The target is the YjcQ protein from Coriobacteriia, whose residues carry no prefix here: MANDDMHVIMYKILAYLYDCMKKGEEPQNSMISYDSDLLGIPAAYWNQIMAQMVELGLVKGIAVRYYDNSPTVLISKPYVTLEGVQFMQENSMMSKALKFLKESKAALPFI

The starting binder is an antibody Fv, with heavy (H:) and light (L:) chains each numbered sequentially: VH: QVQLEQSGAEVKKPGSSVKVSCKASGPTSDDYILSWVRQAPGQGLEWMGRINEDSGNPNYAQKFQGRVTFTADKSTATSYMELRSLKSEDTAVYYCARDPTPYNIPVFGVWGLGTTVTVSS VL: DIVMTQSPLSLPVIPGEPASISCRSSQSLYRNGVDIFVDWYLQKPGQSPQLLIYLTDNRASGVPDRFSGSGSGTDFTLTISRVEAEDVGVYYCLQDLYSPGPTFGGGTKLEIK

All structures and binding effects here are computed predictions, not measurements.

## Candidate 1

Should H:Asn57Phe + L:Phe37Gly be avoided? Yes, predicted binding drops sharply. In the parent sequence, the best design so far, L:Phe37 rests against Gly61, Ile62 and Ala63, while H:Asn57 only grazes Asp68. The variant cannot be placed reliably, so blaming the missing ring is an inference.

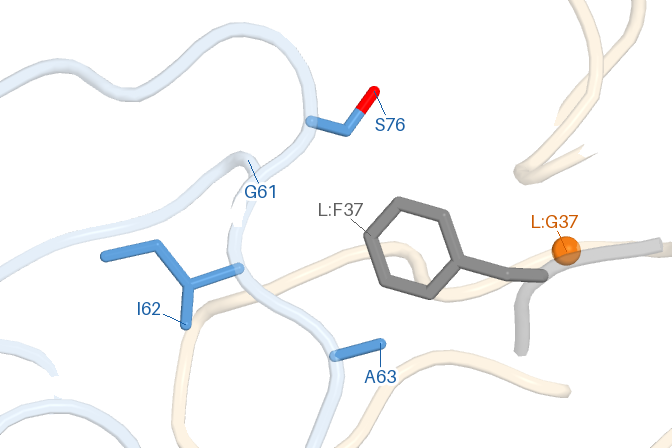
L:Phe37Gly overlaid on the parent pose, with the old side chain gray, the new orange, and target Gly61, Ile62, Ala63 and Ser76 blue. Here and below, any dashes link polar atoms that lie close in one sampled model; the discussion ignores those that don't recur across predictions.

## Candidate 2

Can the H:Asp99Phe + L:Arg31Ser variant out-bind the parent sequence? No, it is predicted to fall far short. Phenylalanine still touches Tyr67 but cannot make aspartate's hydrogen bond to it, and the short serine loses arginine's packing against Tyr66. The binder shifts, giving up hydrogen bonds to Ser76 and Lys77.

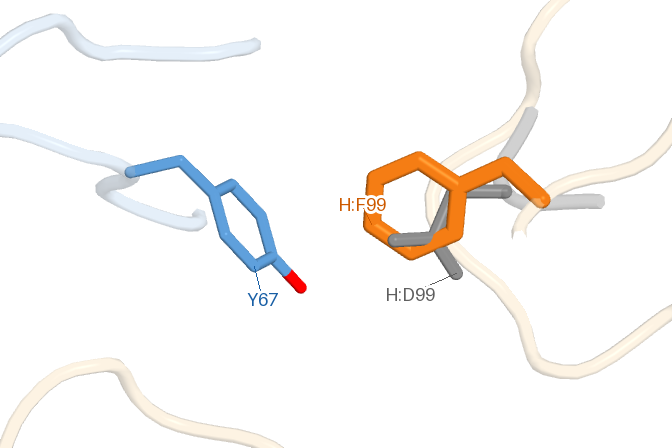
H:Asp99Phe beside target Tyr67.

## Candidate 3

Does H:Arg50Lys + H:Thr101Leu + L:Gly33Glu improve recognition of the target? No, predicted recognition is far worse, with no dependable bound structure. H:Arg50 lies against Tyr67, while H:Thr101 skims Leu74 and L:Gly33 skims Lys60. Lysine may replace arginine's flat guanidinium poorly beside a ring, but any of the swaps could be responsible.

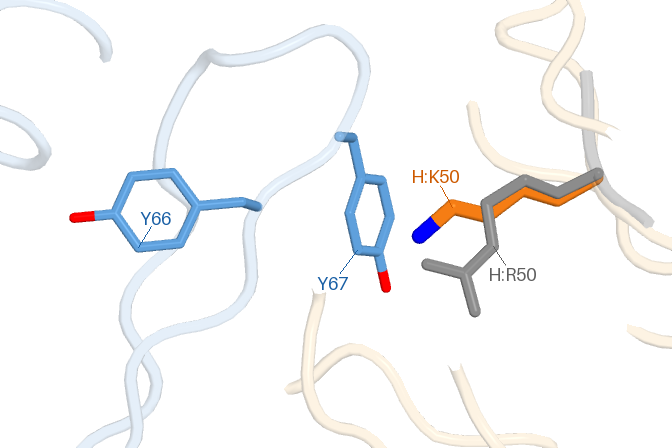
H:Arg50Lys overlaid on the parent pose, near target Tyr66 and Tyr67.

## Candidate 4

Should H:Pro100Met + L:Tyr98Gly be avoided? No, it boosts predicted binding, and both swaps enter the parent sequence. H:Met100 loses proline's faint contact with Arg65. L:Gly98 brushes Arg65, Tyr66 and Tyr67, where tyrosine had no lasting contact, and neighboring L:Leu97 gains a backbone-to-backbone hydrogen bond with Tyr66. Glycine may let the loop settle against this strand. Elsewhere, L:Val34 reaches Tyr66 and L:Leu55 hydrogen-bonds to Ser76, though H:Ile33 leaves Tyr67.

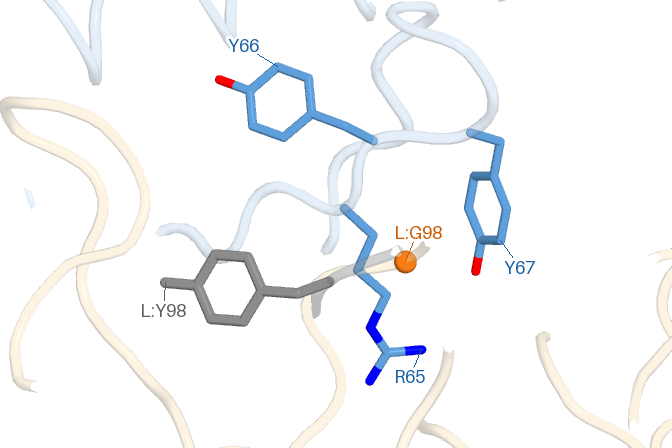
L:Tyr98Gly near target Arg65, Tyr66 and Tyr67, with the old binder overlaid on the new pose.

## Candidate 5

Can L:Asp39Ser + L:Asn58Asp out-bind the parent sequence? No, modelled binding is much weaker. L:Asp39's light contact with Arg65 and L:Asn58's hydrogen bond to Ser76 both vanish. The binder moves, and new contacts with Gly61, Ile62 and Arg65 apparently cannot offset losses that include Tyr66 packing and L:Asp35's salt bridge to Lys60.

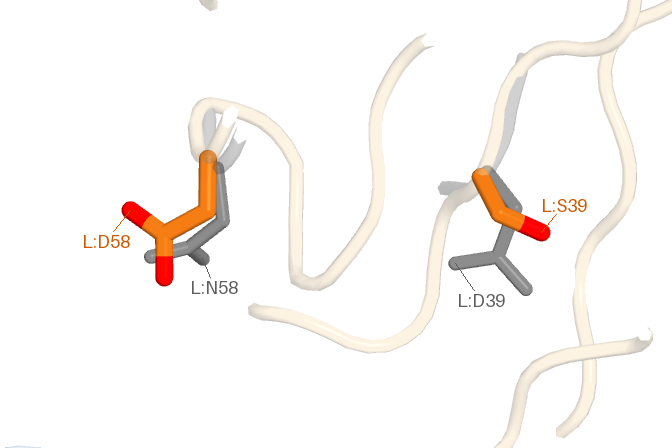
L:Asn58Asp and L:Asp39Ser, with the old binder overlaid on the new pose.

## Candidate 6

Does L:Asp39Leu + L:Ser99Thr improve recognition? No, computed recognition worsens greatly. Leucine loses the light Arg65 contact, and threonine loses serine's backbone pairing with Tyr66. The binder repositions, gaining a hydrogen bond to Asp68 but shedding Tyr66 packing. Both replacements of L:Asp39 remove a negative charge near Arg65, a possible cause, though neither is tested alone.

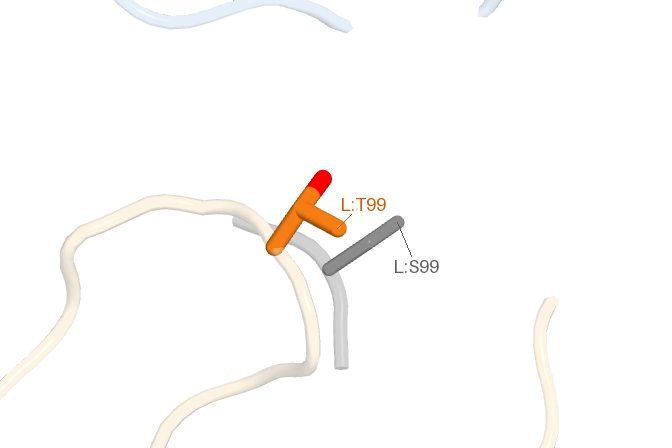
L:Ser99Thr, with the old binder overlaid on the new pose.

## Candidate 7

Should H:Met100Arg + L:Gly98Ile be avoided? Yes, binding is expected to drop. Neither residue at H:100 holds the target, and isoleucine loses glycine's glancing contacts. L:Leu97 and L:Ser99 both lose their backbone bonds to Tyr66, suggesting that bulk at L:98 hinders this pairing.

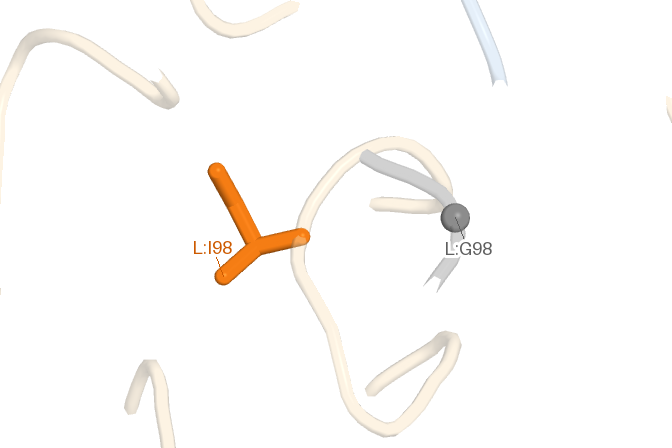
L:Gly98Ile, with the old binder overlaid on the new pose.

## Candidate 8

Can H:Asp99Glu + L:Gly33Asn out-bind the parent sequence? Yes, it is predicted to, and both swaps are kept. Glutamate preserves the salt bridge that aspartate now makes with Arg65. Where glycine only skimmed the surface, asparagine hydrogen-bonds to the Glu55 backbone and nestles against Glu55 and Gly57. An amide plausibly suits this helix end, although either swap may contribute.

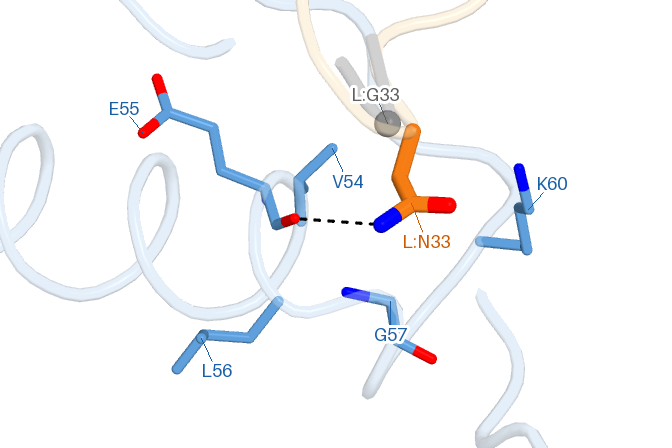
L:Gly33Asn among target Val54, Glu55, Leu56, Gly57 and Lys60.

## Candidate 9

Does H:Tyr103Arg + L:Phe37Ile + L:Leu55Phe improve recognition? No, predicted recognition deteriorates badly. Arginine loses tyrosine's packing with target Tyr34 and hydrogen bond to target Asp35. L:Ile37 keeps Ala63 but not Gly61 or Ile62, and L:Phe55 keeps Leu74 while trading Ser76 for Ala63. L:Asp57's backbone bond to Lys77 also goes, and added packing elsewhere seems insufficient to compensate.

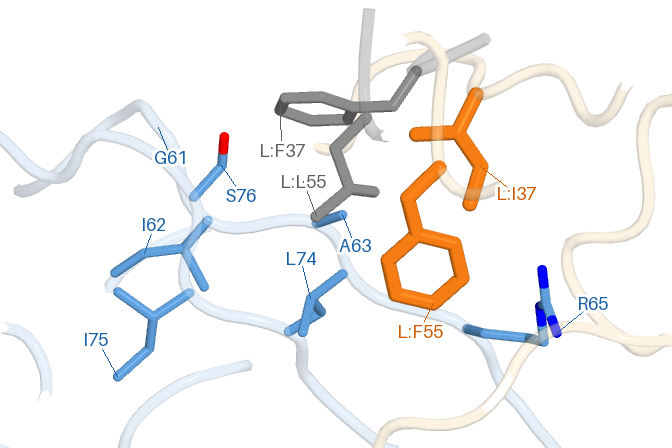
L:Leu55Phe and L:Phe37Ile near target Gly61, Ile62, Ala63, Leu74 and Ser76.

## Candidate 10

Should H:Ile105Asp + L:Leu97His + L:Ser99Glu be avoided? No, predicted binding rises, and all three swaps carry forward. Both light-chain positions retain their backbone bonds with Tyr66. L:Glu99 also lies along Tyr67 and hydrogen-bonds to the Asp68 backbone, perhaps outweighing repulsion from that residue's negative charge. H:Asp105 drops a marginal Leu74 contact, and L:Asn33 gains a backbone bond to Lys60. No single swap can take the credit.

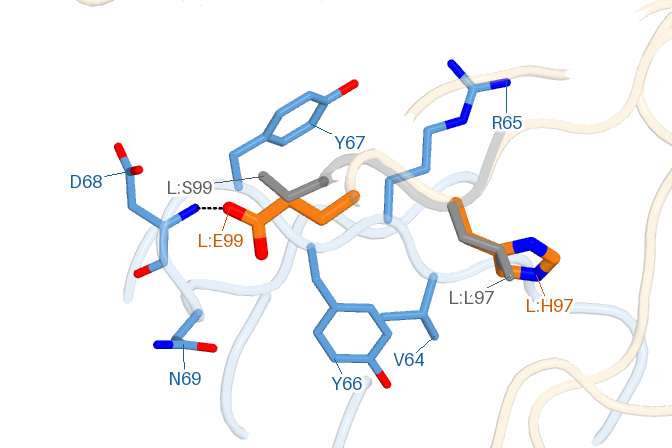
L:Ser99Glu and L:Leu97His along target Val64 through Asn69.

## Candidate 11

Can L:Leu55Gly + L:Asn58Arg out-bind the parent sequence? No, it falls far short in the prediction. L:Leu55 covers Leu74 and Ser76, and both original residues hydrogen-bond to Ser76. Glycine removes a nonpolar side chain and arginine may clash electrostatically with Lys77, but the variant's placement is too uncertain to confirm either explanation.

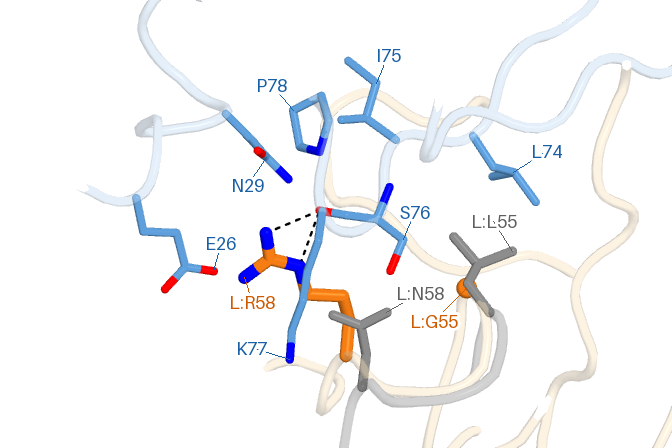
L:Leu55Gly and L:Asn58Arg with target Leu74, Ile75, Ser76 and Lys77.

## Candidate 12

Does H:Asn57Pro + L:Val34Ile improve recognition? No; predicted recognition is essentially unaffected, so the parent sequence stays. H:57 makes no persistent contact either way. Isoleucine extends valine's Val64 contact to Val54, Glu55 and Tyr66, while L:Asp35 loses its packing against Lys60. Touching more of the target does not guarantee a gain.

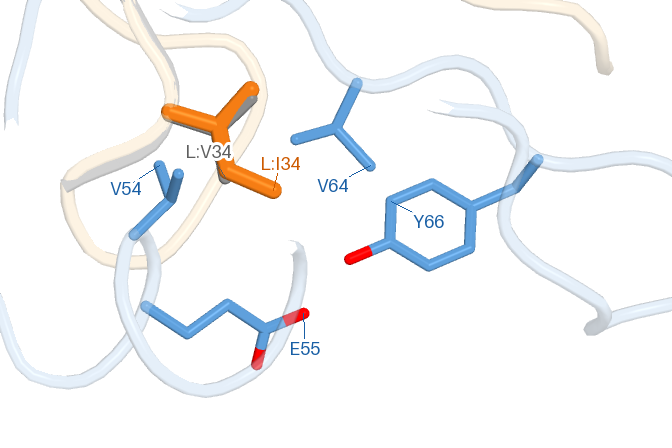
L:Val34Ile among target Val54, Glu55, Val64 and Tyr66.

## Candidate 13

Should L:Asn33Gly + L:Phe37Tyr + L:Glu99Ser be avoided? Yes, computed binding drops. Tyrosine adds hydrogen bonds to the Gly61 and Ile62 backbones but loses Ser76. The two reversions surrender hydrogen bonds to Glu55, Lys60 and Asp68, along with Tyr67 packing. Those losses may dominate, leaving tyrosine's own effect unknown.

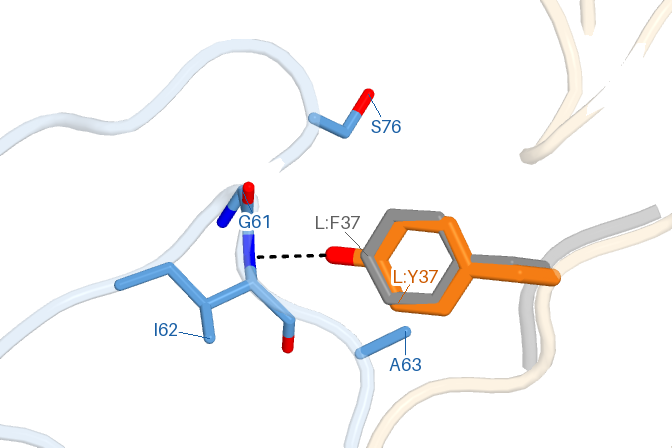
L:Phe37Tyr beside target Gly61, Ile62, Ala63 and Ser76.

## Candidate 14

Can H:Tyr103Gln + L:His97Tyr out-bind the parent sequence? No, it is expected to fall short. H:Tyr103 now sits against target Ser33 and Ile75, and glutamine holds neither. L:Tyr97 keeps the backbone bond to Tyr66, but light-chain contacts with Gly57 and Lys60 thin out. Losing the H:103 ring is a plausible cause.

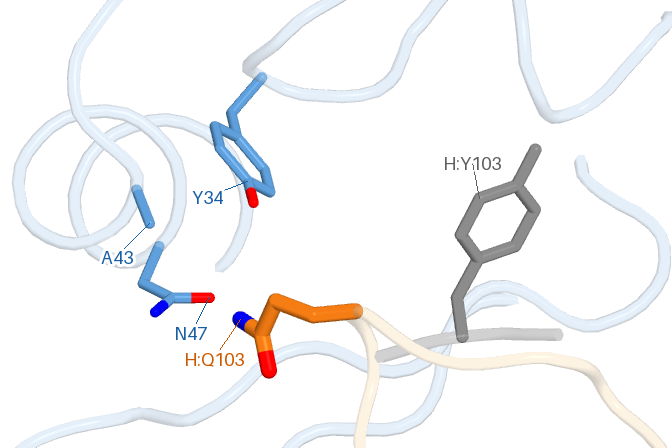
H:Tyr103Gln near target Tyr34, Ala43 and Asn47, with the old binder overlaid on the new pose.

## Candidate 15

Does L:Phe37Trp + L:Asp57Pro improve recognition? No, modelled recognition worsens. Tryptophan covers the same residues as phenylalanine. Proline still touches Lys77 but, lacking both a charge and a backbone NH, makes neither aspartate's salt bridge nor its hydrogen bond. That seems the likelier cost, alongside reduced contact with Lys60.

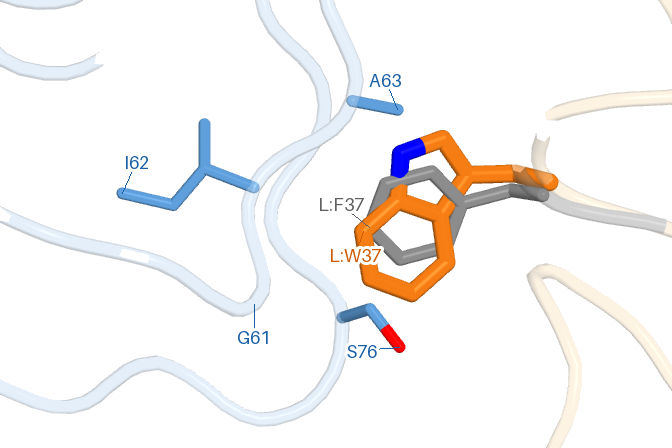
L:Phe37Trp beside target Gly61, Ile62, Ala63 and Ser76.

## Candidate 16

Should L:Val34Gly + L:Glu99Asp be avoided? Yes, predicted binding falls steeply. Glycine removes the side chain that meets Val64, and the shorter aspartate may keep the repulsion from Asp68 without reaching glutamate's contacts. With no trustworthy model of this complex, both ideas remain tentative.

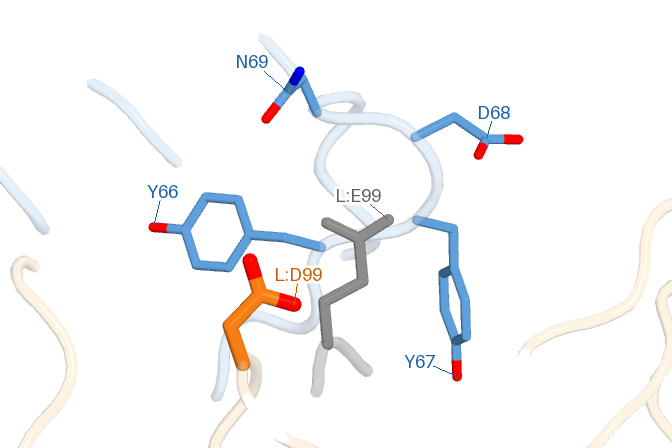
L:Glu99Asp overlaid on the parent pose, near target Tyr66, Tyr67, Asp68 and Asn69.

## What the predictions favor

The best design overall is candidate 10: VH: QVQLEQSGAEVKKPGSSVKVSCKASGPTSDDYILSWVRQAPGQGLEWMGRINEDSGNPNYAQKFQGRVTFTADKSTATSYMELRSLKSEDTAVYYCAREMTPYNDPVFGVWGLGTTVTVSS VL: DIVMTQSPLSLPVIPGEPASISCRSSQSLYRNNVDIFVDWYLQKPGQSPQLLIYLTDNRASGVPDRFSGSGSGTDFTLTISRVEAEDVGVYYCLQDHGEPGPTFGGGTKLEIK

It carries H:Asp99Glu + H:Pro100Met + H:Ile105Asp + L:Gly33Asn + L:Leu97His + L:Tyr98Gly + L:Ser99Glu. It is predicted to bind far better than the start, through a confidently modelled interface.

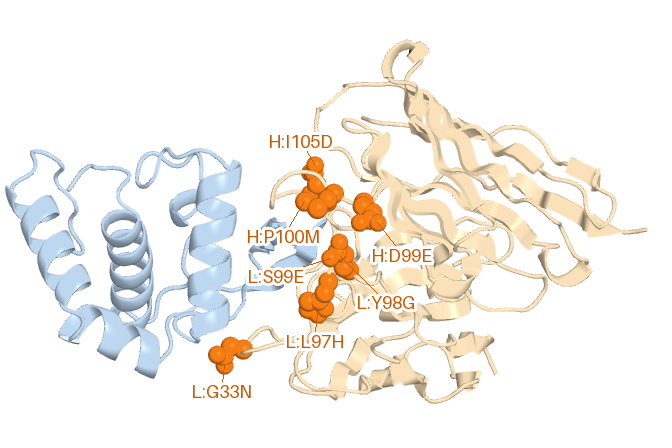
The final complex, with the target pale blue, the binder pale orange and side chains that differ from the start as orange spheres.

The predictions favor a light chain that grips the target from Lys60 to Asp68 and from Leu74 to Lys77. Aspartates at L:35, L:57 and L:96 pair with Lys60, Lys77 and Arg65, respectively. An aromatic ring at L:37 and aliphatic side chains at L:34 and L:55 cover the strands, while asparagines at L:33 and L:58 hydrogen-bond to the Glu55 backbone and Ser76. Glycine at L:98 appears to let its neighbors pair with the Tyr66 backbone, and glutamate at L:99 reaches Tyr67 and Asp68. The heavy chain adds packing through H:Arg50 and the ring of H:Tyr103.

The predictions disfavor glycine at L:34, L:37 or L:55, bulk at L:98, removal of the acids at L:39, L:57 or H:99, and loss of the H:103 ring. Because every swap is tested alongside others, these preferences remain inferences.